# Side-chain edits in a minibinder against carbon monoxide dehydrogenase

The target is carbon monoxide dehydrogenase from Bacteroidota, possibly a single domain of it.

Target sequence: MELTGSHVLQAPVQKIWDLILNPEFLAKVTPGISRLEQESGDLYKAIAEIKIGPVHGKFEGSAELTDKVEHESFVLKVTQNSKIGNVEADIKMLMKPTENNETELSFDGVANMSGLLARTGNRVMSGVANTLTKQFFSNFEKELQNH

Starting binder sequence: SDEIFKEAIENMIKFYEYMAEDIKTDKEARKLVNKYAGRKVDVDKMRKYLKKKIDEAKKAKKNIKDEKTKKAYSGNSLLIKAFGIEEFLFKN

Computed backbone of the complex, before any changes:
């Protein structure tokens, strides 16, 4: 399953790079994540804490940044596990400077689902990915205004 | 913003609708549900639960300006958790 998106952010590449590699910032802009806890180097535990009516839960996944090229690109490897299935994704993030000292942040990657999630989830996954992309960039824009 | 959260709720409604139809009509879908639940799941009870979740999501879509509602329907929790399916399978 393909994951792609692109957005021009109103800040220079160096600032975008520094912010996106900051786990507190990354957690704030990533939909559904409460915090990122550094385990070692560029490996993080992703924590989502949710209360929905009578449902209260804490969900864990992992994120790893690899293949970093400073101010240009990196690969984000994401895993989330549950009793009814797993999600794994490899996403290349690319930053290009544009006119007016702005940055085009784009990504291209592949996600795989397993278990019960895969059977039904695959039919809605492109819509979900599109929604998450919109949320991510909307949150990024809002959070940039605070930095 | 509100349109993004509306889209998130719509994706979840589709997920519940697909699952409710699949467990009604597709023997392999029922086998998979039973495998992950570790028991024979009551199809009618599961469909009733899924329909209840659809109704809740439709109401949430109408009340989208509520921040508690936005938090409940955002992000990875919709995708990974299937918004309550895990709770149904392991609590019932």
């Amino acid at each position: 399953m393909e994951l792609t998106g692109s957005h021009v952010l109103q800040a220079p590449v160096q600032k975008i790079w520094d912010l996106i590699l900051n786990p507190e910032f990354l957690a704030k802009v990533t939909p559904g994540i409460s915090r990122l806890e550094q385990e070692s180097g560029d490996l993080y535990k992703a924590i989502a804490e949710i209360k929905i009516g009578p449902v209260h839960g804490k969900f864990e996944g992992s994120a790893e940044l690899t293949d970093k090229v400073e101010h240009e690109s990196f690969v984000l490897k994401v895993t989330q596990n549950s009793k009814i299935g797993n999600v794994e994704a490899d996403i290349k993030m690319l930053m290009k400077p544009t006119e007016n000292n702005e940055t085009e942040l784009s990504f291209d990657g592949v996600a795989n689902m397993s278990g019960l999630l895969a059977r039904t989830g695959n039919r809605v996954m492109s819509g979900v990915a599109n929604t998450l992309t919109k949320q991510f960039f909307s949150n990024f824009e809002k959070e940039l205004q605070n930095h | 913003s509100d349109e993004i959260f509306k889209e998130a709720i719509e994706n979840m409604i589709k997920f519940y609708e697909y699952m409710a139809e699949d467990i009604k009509t597709d023997k392999e879908a029922r086998k998979l549900v039973n495998k992950y639940a570790g028991r024979k799941v009551d199809v009618d009870k599961m469909r009733k639960y899924l329909k209840k979740k659809i109704d809740e999501a439709k109401k949430a879509k109408k009340n989208i300006k509520d921040e508690k509602t936005k938090k409940a329907y955002s992000g990875n929790s919709l995708l990974i958790k299937a918004f309550g399916i895990e709770e149904f399978l392991f609590k019932n």

All structures and effects described here are computed, and none has been confirmed by experiment.

## Aromatic residues of helices 1 and 4

F15Y leaves predicted binding about the same as in the starting design, which serves as the initial baseline. In helix 1 of the binder, Phe15 lies against the target's Thr120, Gly121 and Val124, and tyrosine keeps the same partners. The ring appears to do the work, since the added hydroxyl finds no hydrogen bond on the target. The edit is not kept.

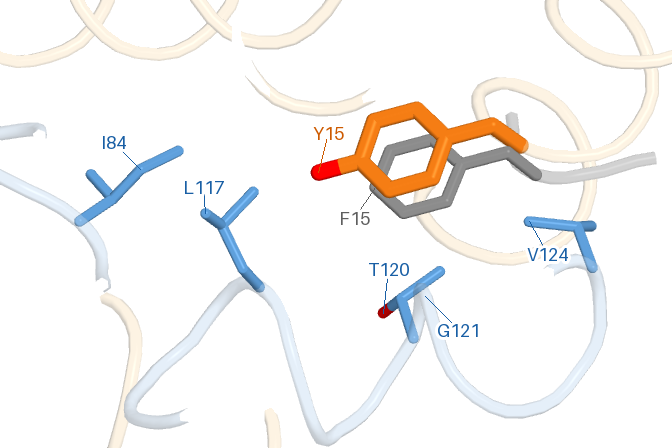
F15Y near target Thr120, Gly121 and Val124, with the old side chain in gray, the new one in orange and target residues in blue. The close-ups each come from a single predicted structure, whose polar contacts are dashed; the text follows the consensus of the predictions, so the two can differ.

The predicted effect of F90Y is neutral. Phe90, in binder helix 4, rests on target Lys83 and Ile84, whereas tyrosine has no stable contact with the target. New contacts elsewhere, including one from binder Tyr36 to target Lys83, may offset the loss. The baseline is unchanged.

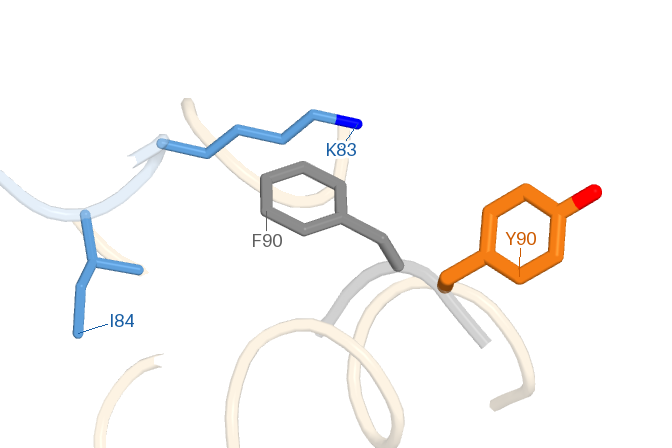
F90Y beside target Lys83 and Ile84.

With Y18A, the variant is predicted to bind about as well as the baseline. The ring of binder Tyr18, in helix 1, covers target Arg123 and Val124. Alanine gives up this packing and makes a hydrogen bond to Arg123 through its backbone, while binder Asp22 gains one to target Thr120. These polar contacts may compensate for the missing ring. Tyr18 stays.

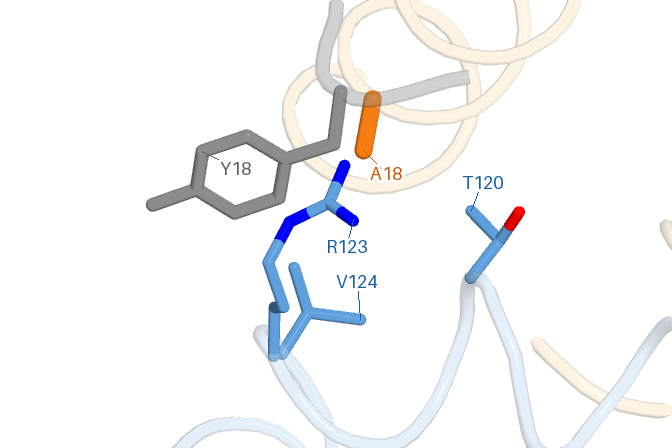
Y18A with target Thr120, Arg123 and Val124.

## Helix 2 and the target-facing side of helix 4

The A29F variant is a better predicted binder. Ala29, in binder helix 2, reaches only target Arg119, while phenylalanine contacts both Arg119 and Leu116. An aromatic ring suits a surface formed by a leucine and the long aliphatic stem of an arginine, and it probably fills space that the methyl group leaves open. A29F enters the baseline.

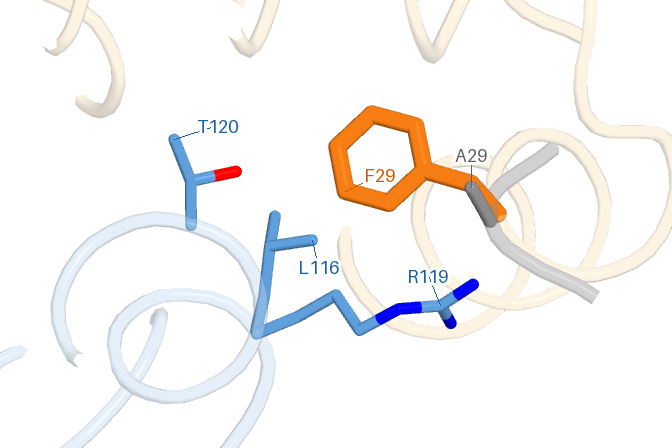
A29F with target Leu116, Arg119 and Thr120.

L78H makes no appreciable difference to predicted binding. Binder Leu78, in helix 4, touches target Val87, and the more polar histidine holds no consistent contact. In helix 1, binder Glu7 gains a hydrogen bond to target Asn130. Either the leucine contact is worth little in this baseline or its loss is balanced elsewhere. The edit is dropped.

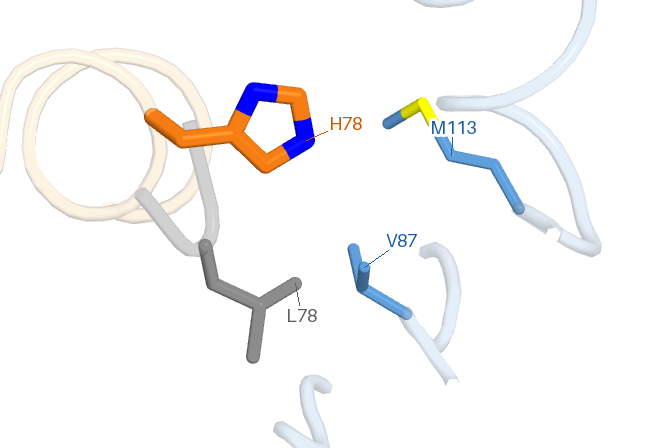
L78H near target Val87 and Met113, with the old binder superimposed on the new pose.

For E87R, the predicted effect is positive. Binder Glu87, in helix 4, has no lasting contact with the target, but arginine forms a hydrogen bond to the backbone of target Pro54. Its long side chain can donate to a backbone carbonyl, which a charged glutamate cannot do.

Contacts shift elsewhere too. Binder Asn11 moves its backbone-directed hydrogen bond from target Gly127 to Val124, and binder Lys71 comes near the similarly charged target Lys142. The gain may therefore reflect a small reseating of the binder as well as the new bond. The baseline becomes A29F/E87R.

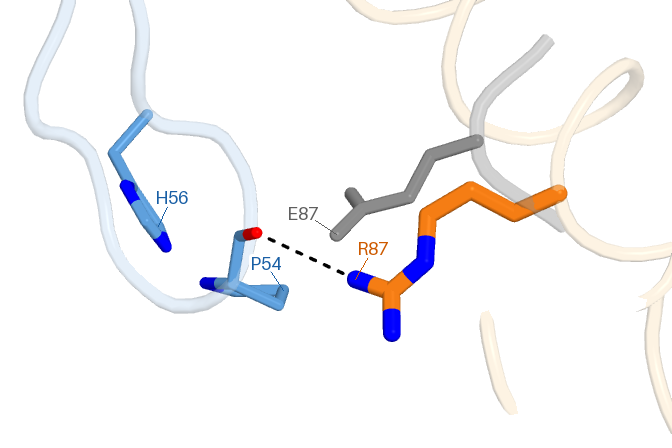
E87R beside target Pro54 and His56.

## Contacts with target Arg123 and Pro54

Applied to this baseline, Y18A gives a much poorer predicted binder. Tyr18 again lies across target Arg123 and Val124, but this time alanine only grazes them and Thr120, without the backbone hydrogen bond seen earlier. Binder Asn11 also loses its hold on target Val124. The same edit is neutral in the starting design, so the value of the ring seems to depend on the rest of the interface. Tyr18 is retained.

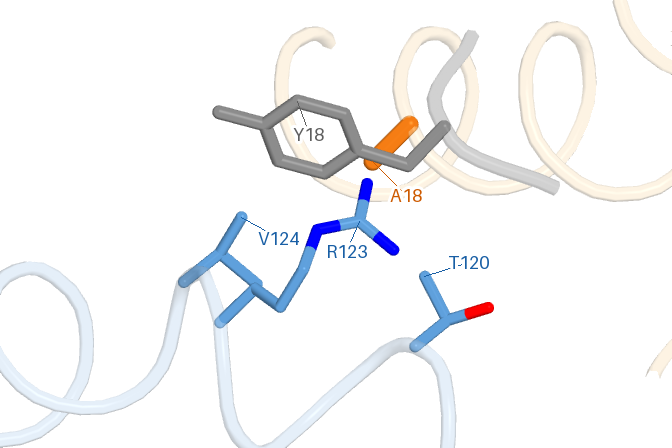
Y18A in the A29F/E87R binder, with target Thr120, Arg123 and Val124.

R87A has a strongly negative predicted effect. Alanine cannot reach the backbone of target Pro54, and binder Asn11 again leaves target Val124. Both glutamate and alanine fare worse than arginine here, which suggests that the benefit comes from the arginine itself and that removing the acid is not enough. The baseline keeps Arg87.

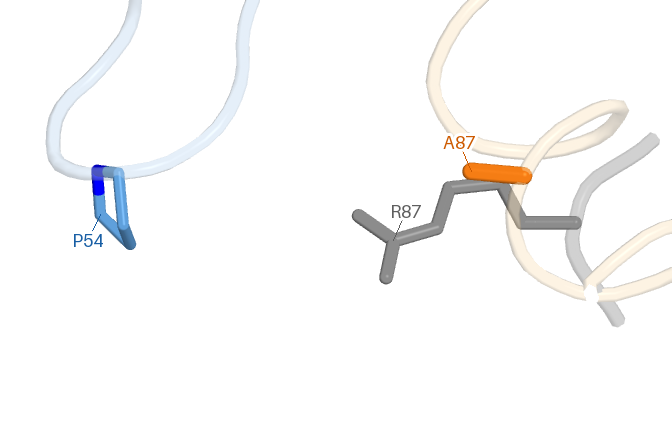
R87A opposite target Pro54.

The D22A variant is predicted to bind far worse. Asp22, in binder helix 1, forms a salt bridge with target Arg123, whereas alanine makes no stable contact. Binder Phe15 also loses target Gly121, and Asn11 slides from Val124 toward Gly127. The charge pair plausibly helps fix helix 1 along the target helix, and Asp22 stays.

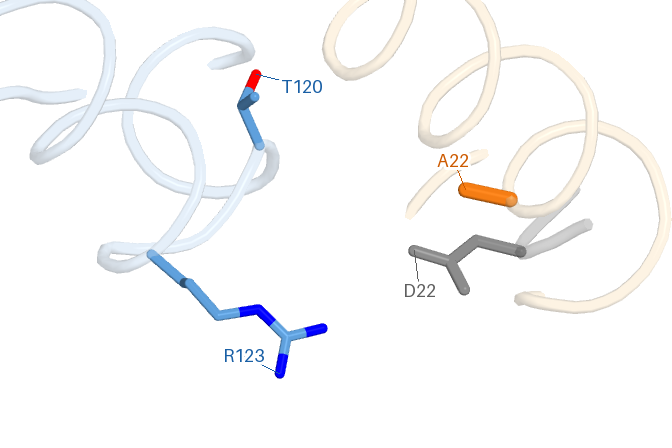
D22A near target Thr120 and Arg123.

## Helix 2, the preceding loop and position 83

F29Y is predicted to bind worse than the baseline. Tyrosine keeps the contacts of binder Phe29 with target Leu116 and Arg119 and adds a hydrogen bond to Thr120, but neighboring binder Leu32 loses Arg119. The new bond may not repay the cost of taking a hydroxyl out of water and disturbing the local packing. Phenylalanine remains the preferred residue of the three tried here.

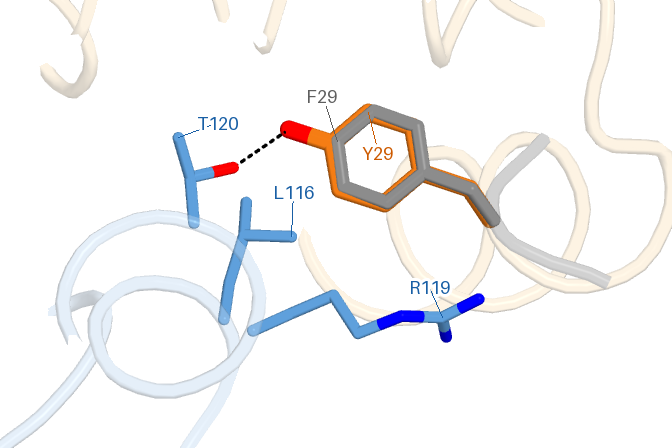
F29Y with target Leu116, Arg119 and Thr120.

The predicted effect of Y36L is large and negative. Tyr36, further along binder helix 2, spans target Ile84, Gly115 and Leu116. Leucine keeps the hydrophobic partners but misses Gly115. Glycine leaves the backbone exposed, and a broad, flat ring probably covers it better than a shorter, branched side chain. The edit is not adopted.

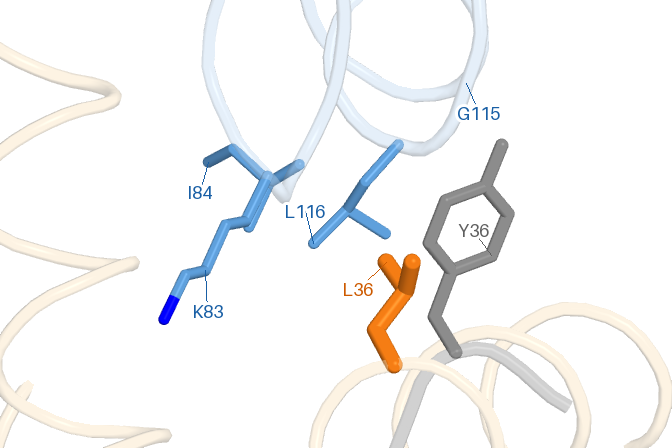
Y36L among target Lys83, Ile84, Gly115 and Leu116.

F83L is neither a better nor a poorer predicted binder. In helix 4, binder Phe83 contacts target Val55 and Phe59, and leucine retains only Phe59. Nearby, binder Ile80 trades target Val55 for Ile50, and binder Arg87 gains a hydrogen bond to the backbone of target His56. This region seems able to rearrange around a smaller hydrophobic residue. The baseline keeps Phe83.

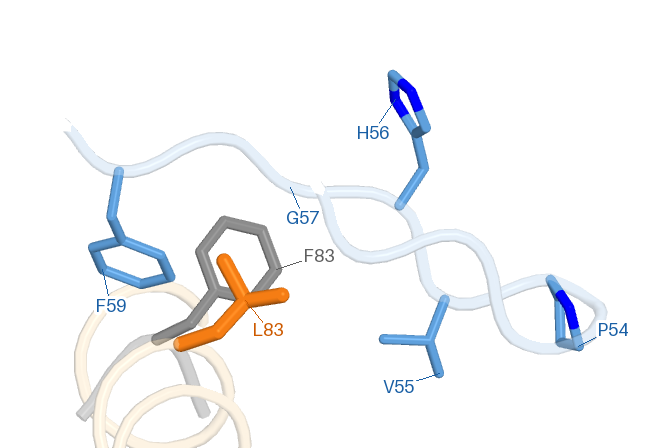
F83L near target Pro54, Val55, His56 and Phe59.

Y36H makes the variant a far poorer predicted binder. Like leucine, histidine contacts target Ile84 and Leu116 but loses the contact that binder Tyr36 makes with Gly115. A ring alone is therefore insufficient, and the two replacements together point to the size and reach of tyrosine. Both also cost the contacts of binder Asn11 with target Val124 and of binder Leu32 with target Arg119. Tyr36 stays.

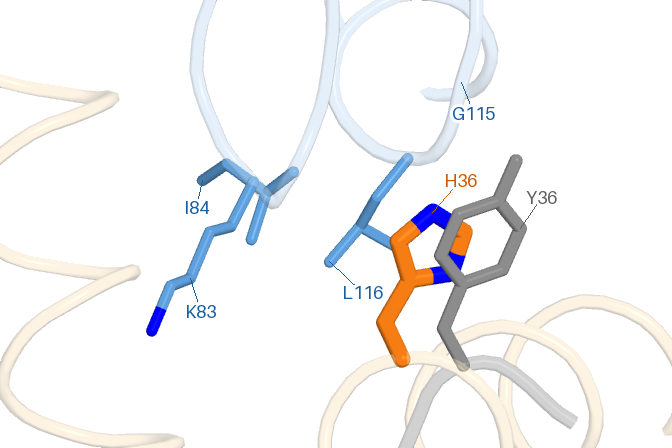
Y36H among target Lys83, Ile84, Gly115 and Leu116.

With D26S, the binder is predicted to bind much worse. Asp26 sits in the loop between binder helices 1 and 2 and forms a salt bridge with target Arg119. Serine still makes a hydrogen bond to that arginine, but it is shorter and uncharged, and binder Leu32 loses its contact with Arg119. A neutral hydrogen bond appears to be a poor substitute for the charge pair, so the baseline stands.

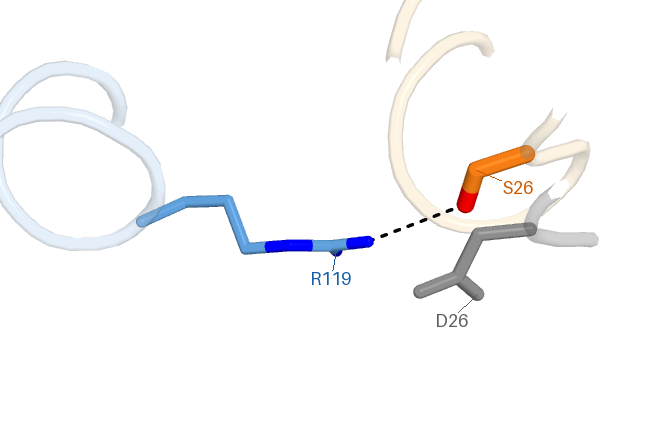
D26S beside target Arg119.

For E28L, the predicted effect is strongly negative. Glu28, in binder helix 2, only brushes target Arg119, and leucine does the same, so the direct contacts do not explain the result. The acid may contribute longer-range attraction to the arginine, or leucine may be poorly suited to a position at the rim. The Asn11 and Leu32 contacts lost with the Tyr36 edits disappear here as well. Glu28 is kept.

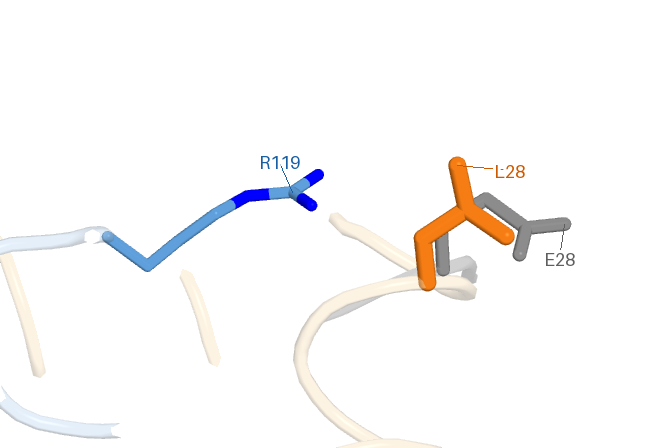
E28L near target Arg119.

## The middle of helix 4 and positions 11 and 33

The L79N variant is a poorer predicted binder. Leu79, in binder helix 4, lies against target Ile50 and Phe59. Asparagine keeps Phe59 and forms a hydrogen bond to target Gln80, but it loses Ile50. As at position 29, an added hydrogen bond brings no net gain, probably because the amide is a poor match for its hydrophobic surroundings. The baseline retains leucine.

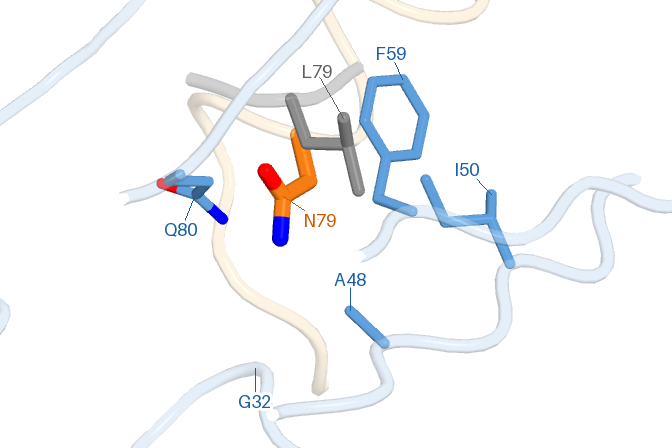
L79N with target Ala48, Ile50, Phe59 and Gln80.

A82I is predicted to bind better. Binder Ala82, in helix 4, makes only glancing contact with target Ser82, Ile84 and Leu117, while isoleucine fits closely against the same residues. The larger hydrophobic side chain likely fills a partly empty pocket. Binder Leu78 shifts from target Met113 to Val87, and binder Ser74 loses a hydrogen bond to target Gln135. The baseline becomes A29F/E87R/A82I.

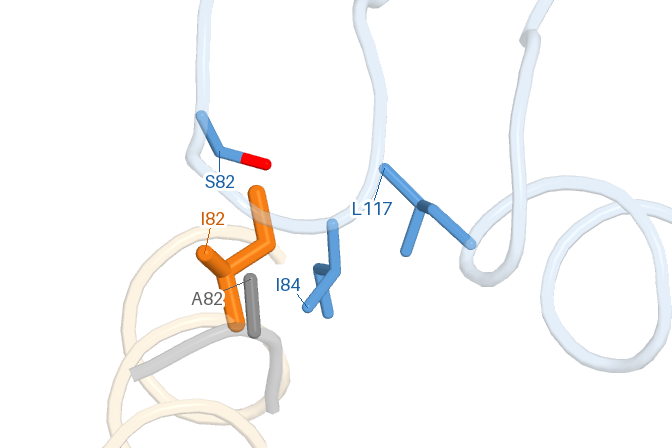
A82I with target Ser82, Ile84 and Leu117.

N11Q has a negative predicted effect. Asn11, in binder helix 1, touches target Val124 and forms a hydrogen bond to its backbone. Glutamine, longer by a methylene group, instead engages the backbone of Gly127 and Val128, about a turn along the target helix. The Val124 contact also vanishes in many other poorer variants, which suggests that it marks a favorable seating of helix 1. Asn11 stays.

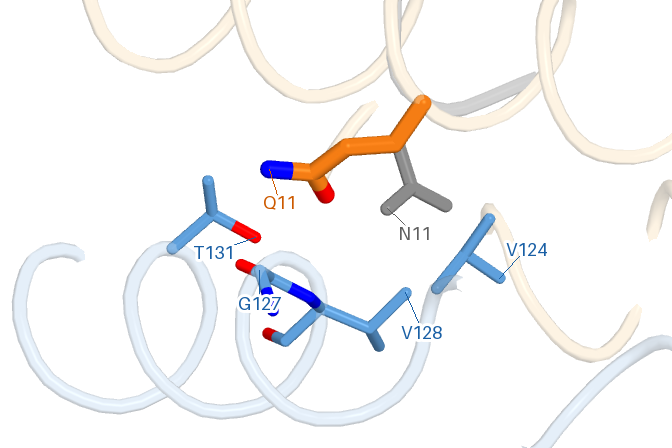
N11Q along target Val124, Gly127, Val128 and Thr131.

The V33T variant is predicted to bind far worse. Val33, in binder helix 2, rests against target Leu116, and threonine hardly reaches it. The two side chains have nearly the same shape, so the likely cause is the exchange of a methyl for a hydroxyl next to a hydrophobic partner. Binder Leu32 again loses target Arg119, and binder Asn11 loses target Val124. The edit is not carried forward.

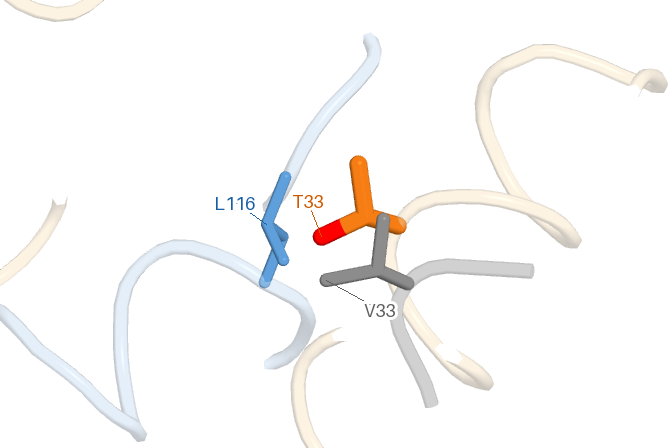
V33T beside target Leu116.

## The resulting interface

The best design is A29F/E87R/A82I. It is predicted to bind far better than the starting design, and its interface is modelled with confidence.

Final binder sequence: SDEIFKEAIENMIKFYEYMAEDIKTDKEFRKLVNKYAGRKVDVDKMRKYLKKKIDEAKKAKKNIKDEKTKKAYSGNSLLIKIFGIERFLFKN

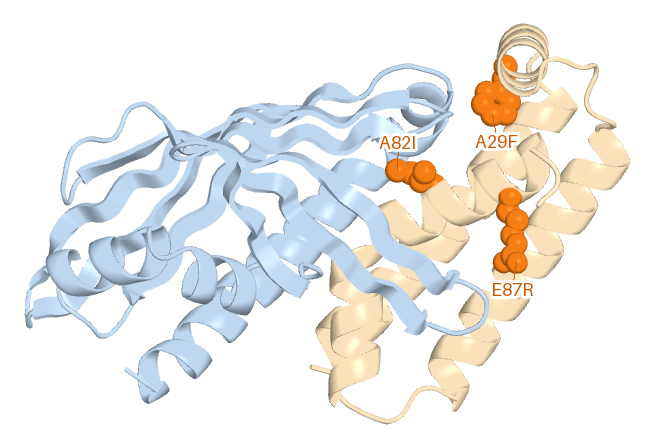
The final complex, with the target in pale blue, the binder in pale orange and the side chains that differ from the start as orange spheres.

The predictions favor close hydrophobic coverage of the target around Leu116, Leu117 and Ile84. On the binder, this means phenylalanine at position 29, valine at 33, the full reach of tyrosine at 36 and isoleucine at 82. Position 79 favors leucine over asparagine against target Ile50 and Phe59. The packing gains come from enlarging alanines that already lie next to the target.

Target Arg119 and Arg123 are best matched by acids, with binder Asp26 and Asp22 forming salt bridges and Glu28 preferred to leucine nearby. Along the same target helix, the improved binder favors the ring of Tyr18 and the short amide of Asn11 at target Val124. Arginine is preferred at binder position 87, although its hydrogen bond to target Pro54 is not among the final model's contacts, so the reason remains uncertain.

Binder positions 15, 78, 83 and 90 each tolerate the replacement tried, but Y18A shows that tolerance in one baseline may not carry over to another. The predictions argue against removing the acids near the target's arginines, shrinking Tyr18 or Tyr36, lengthening Asn11, and adding polar groups at positions 29, 33 or 79, even where they make a new hydrogen bond.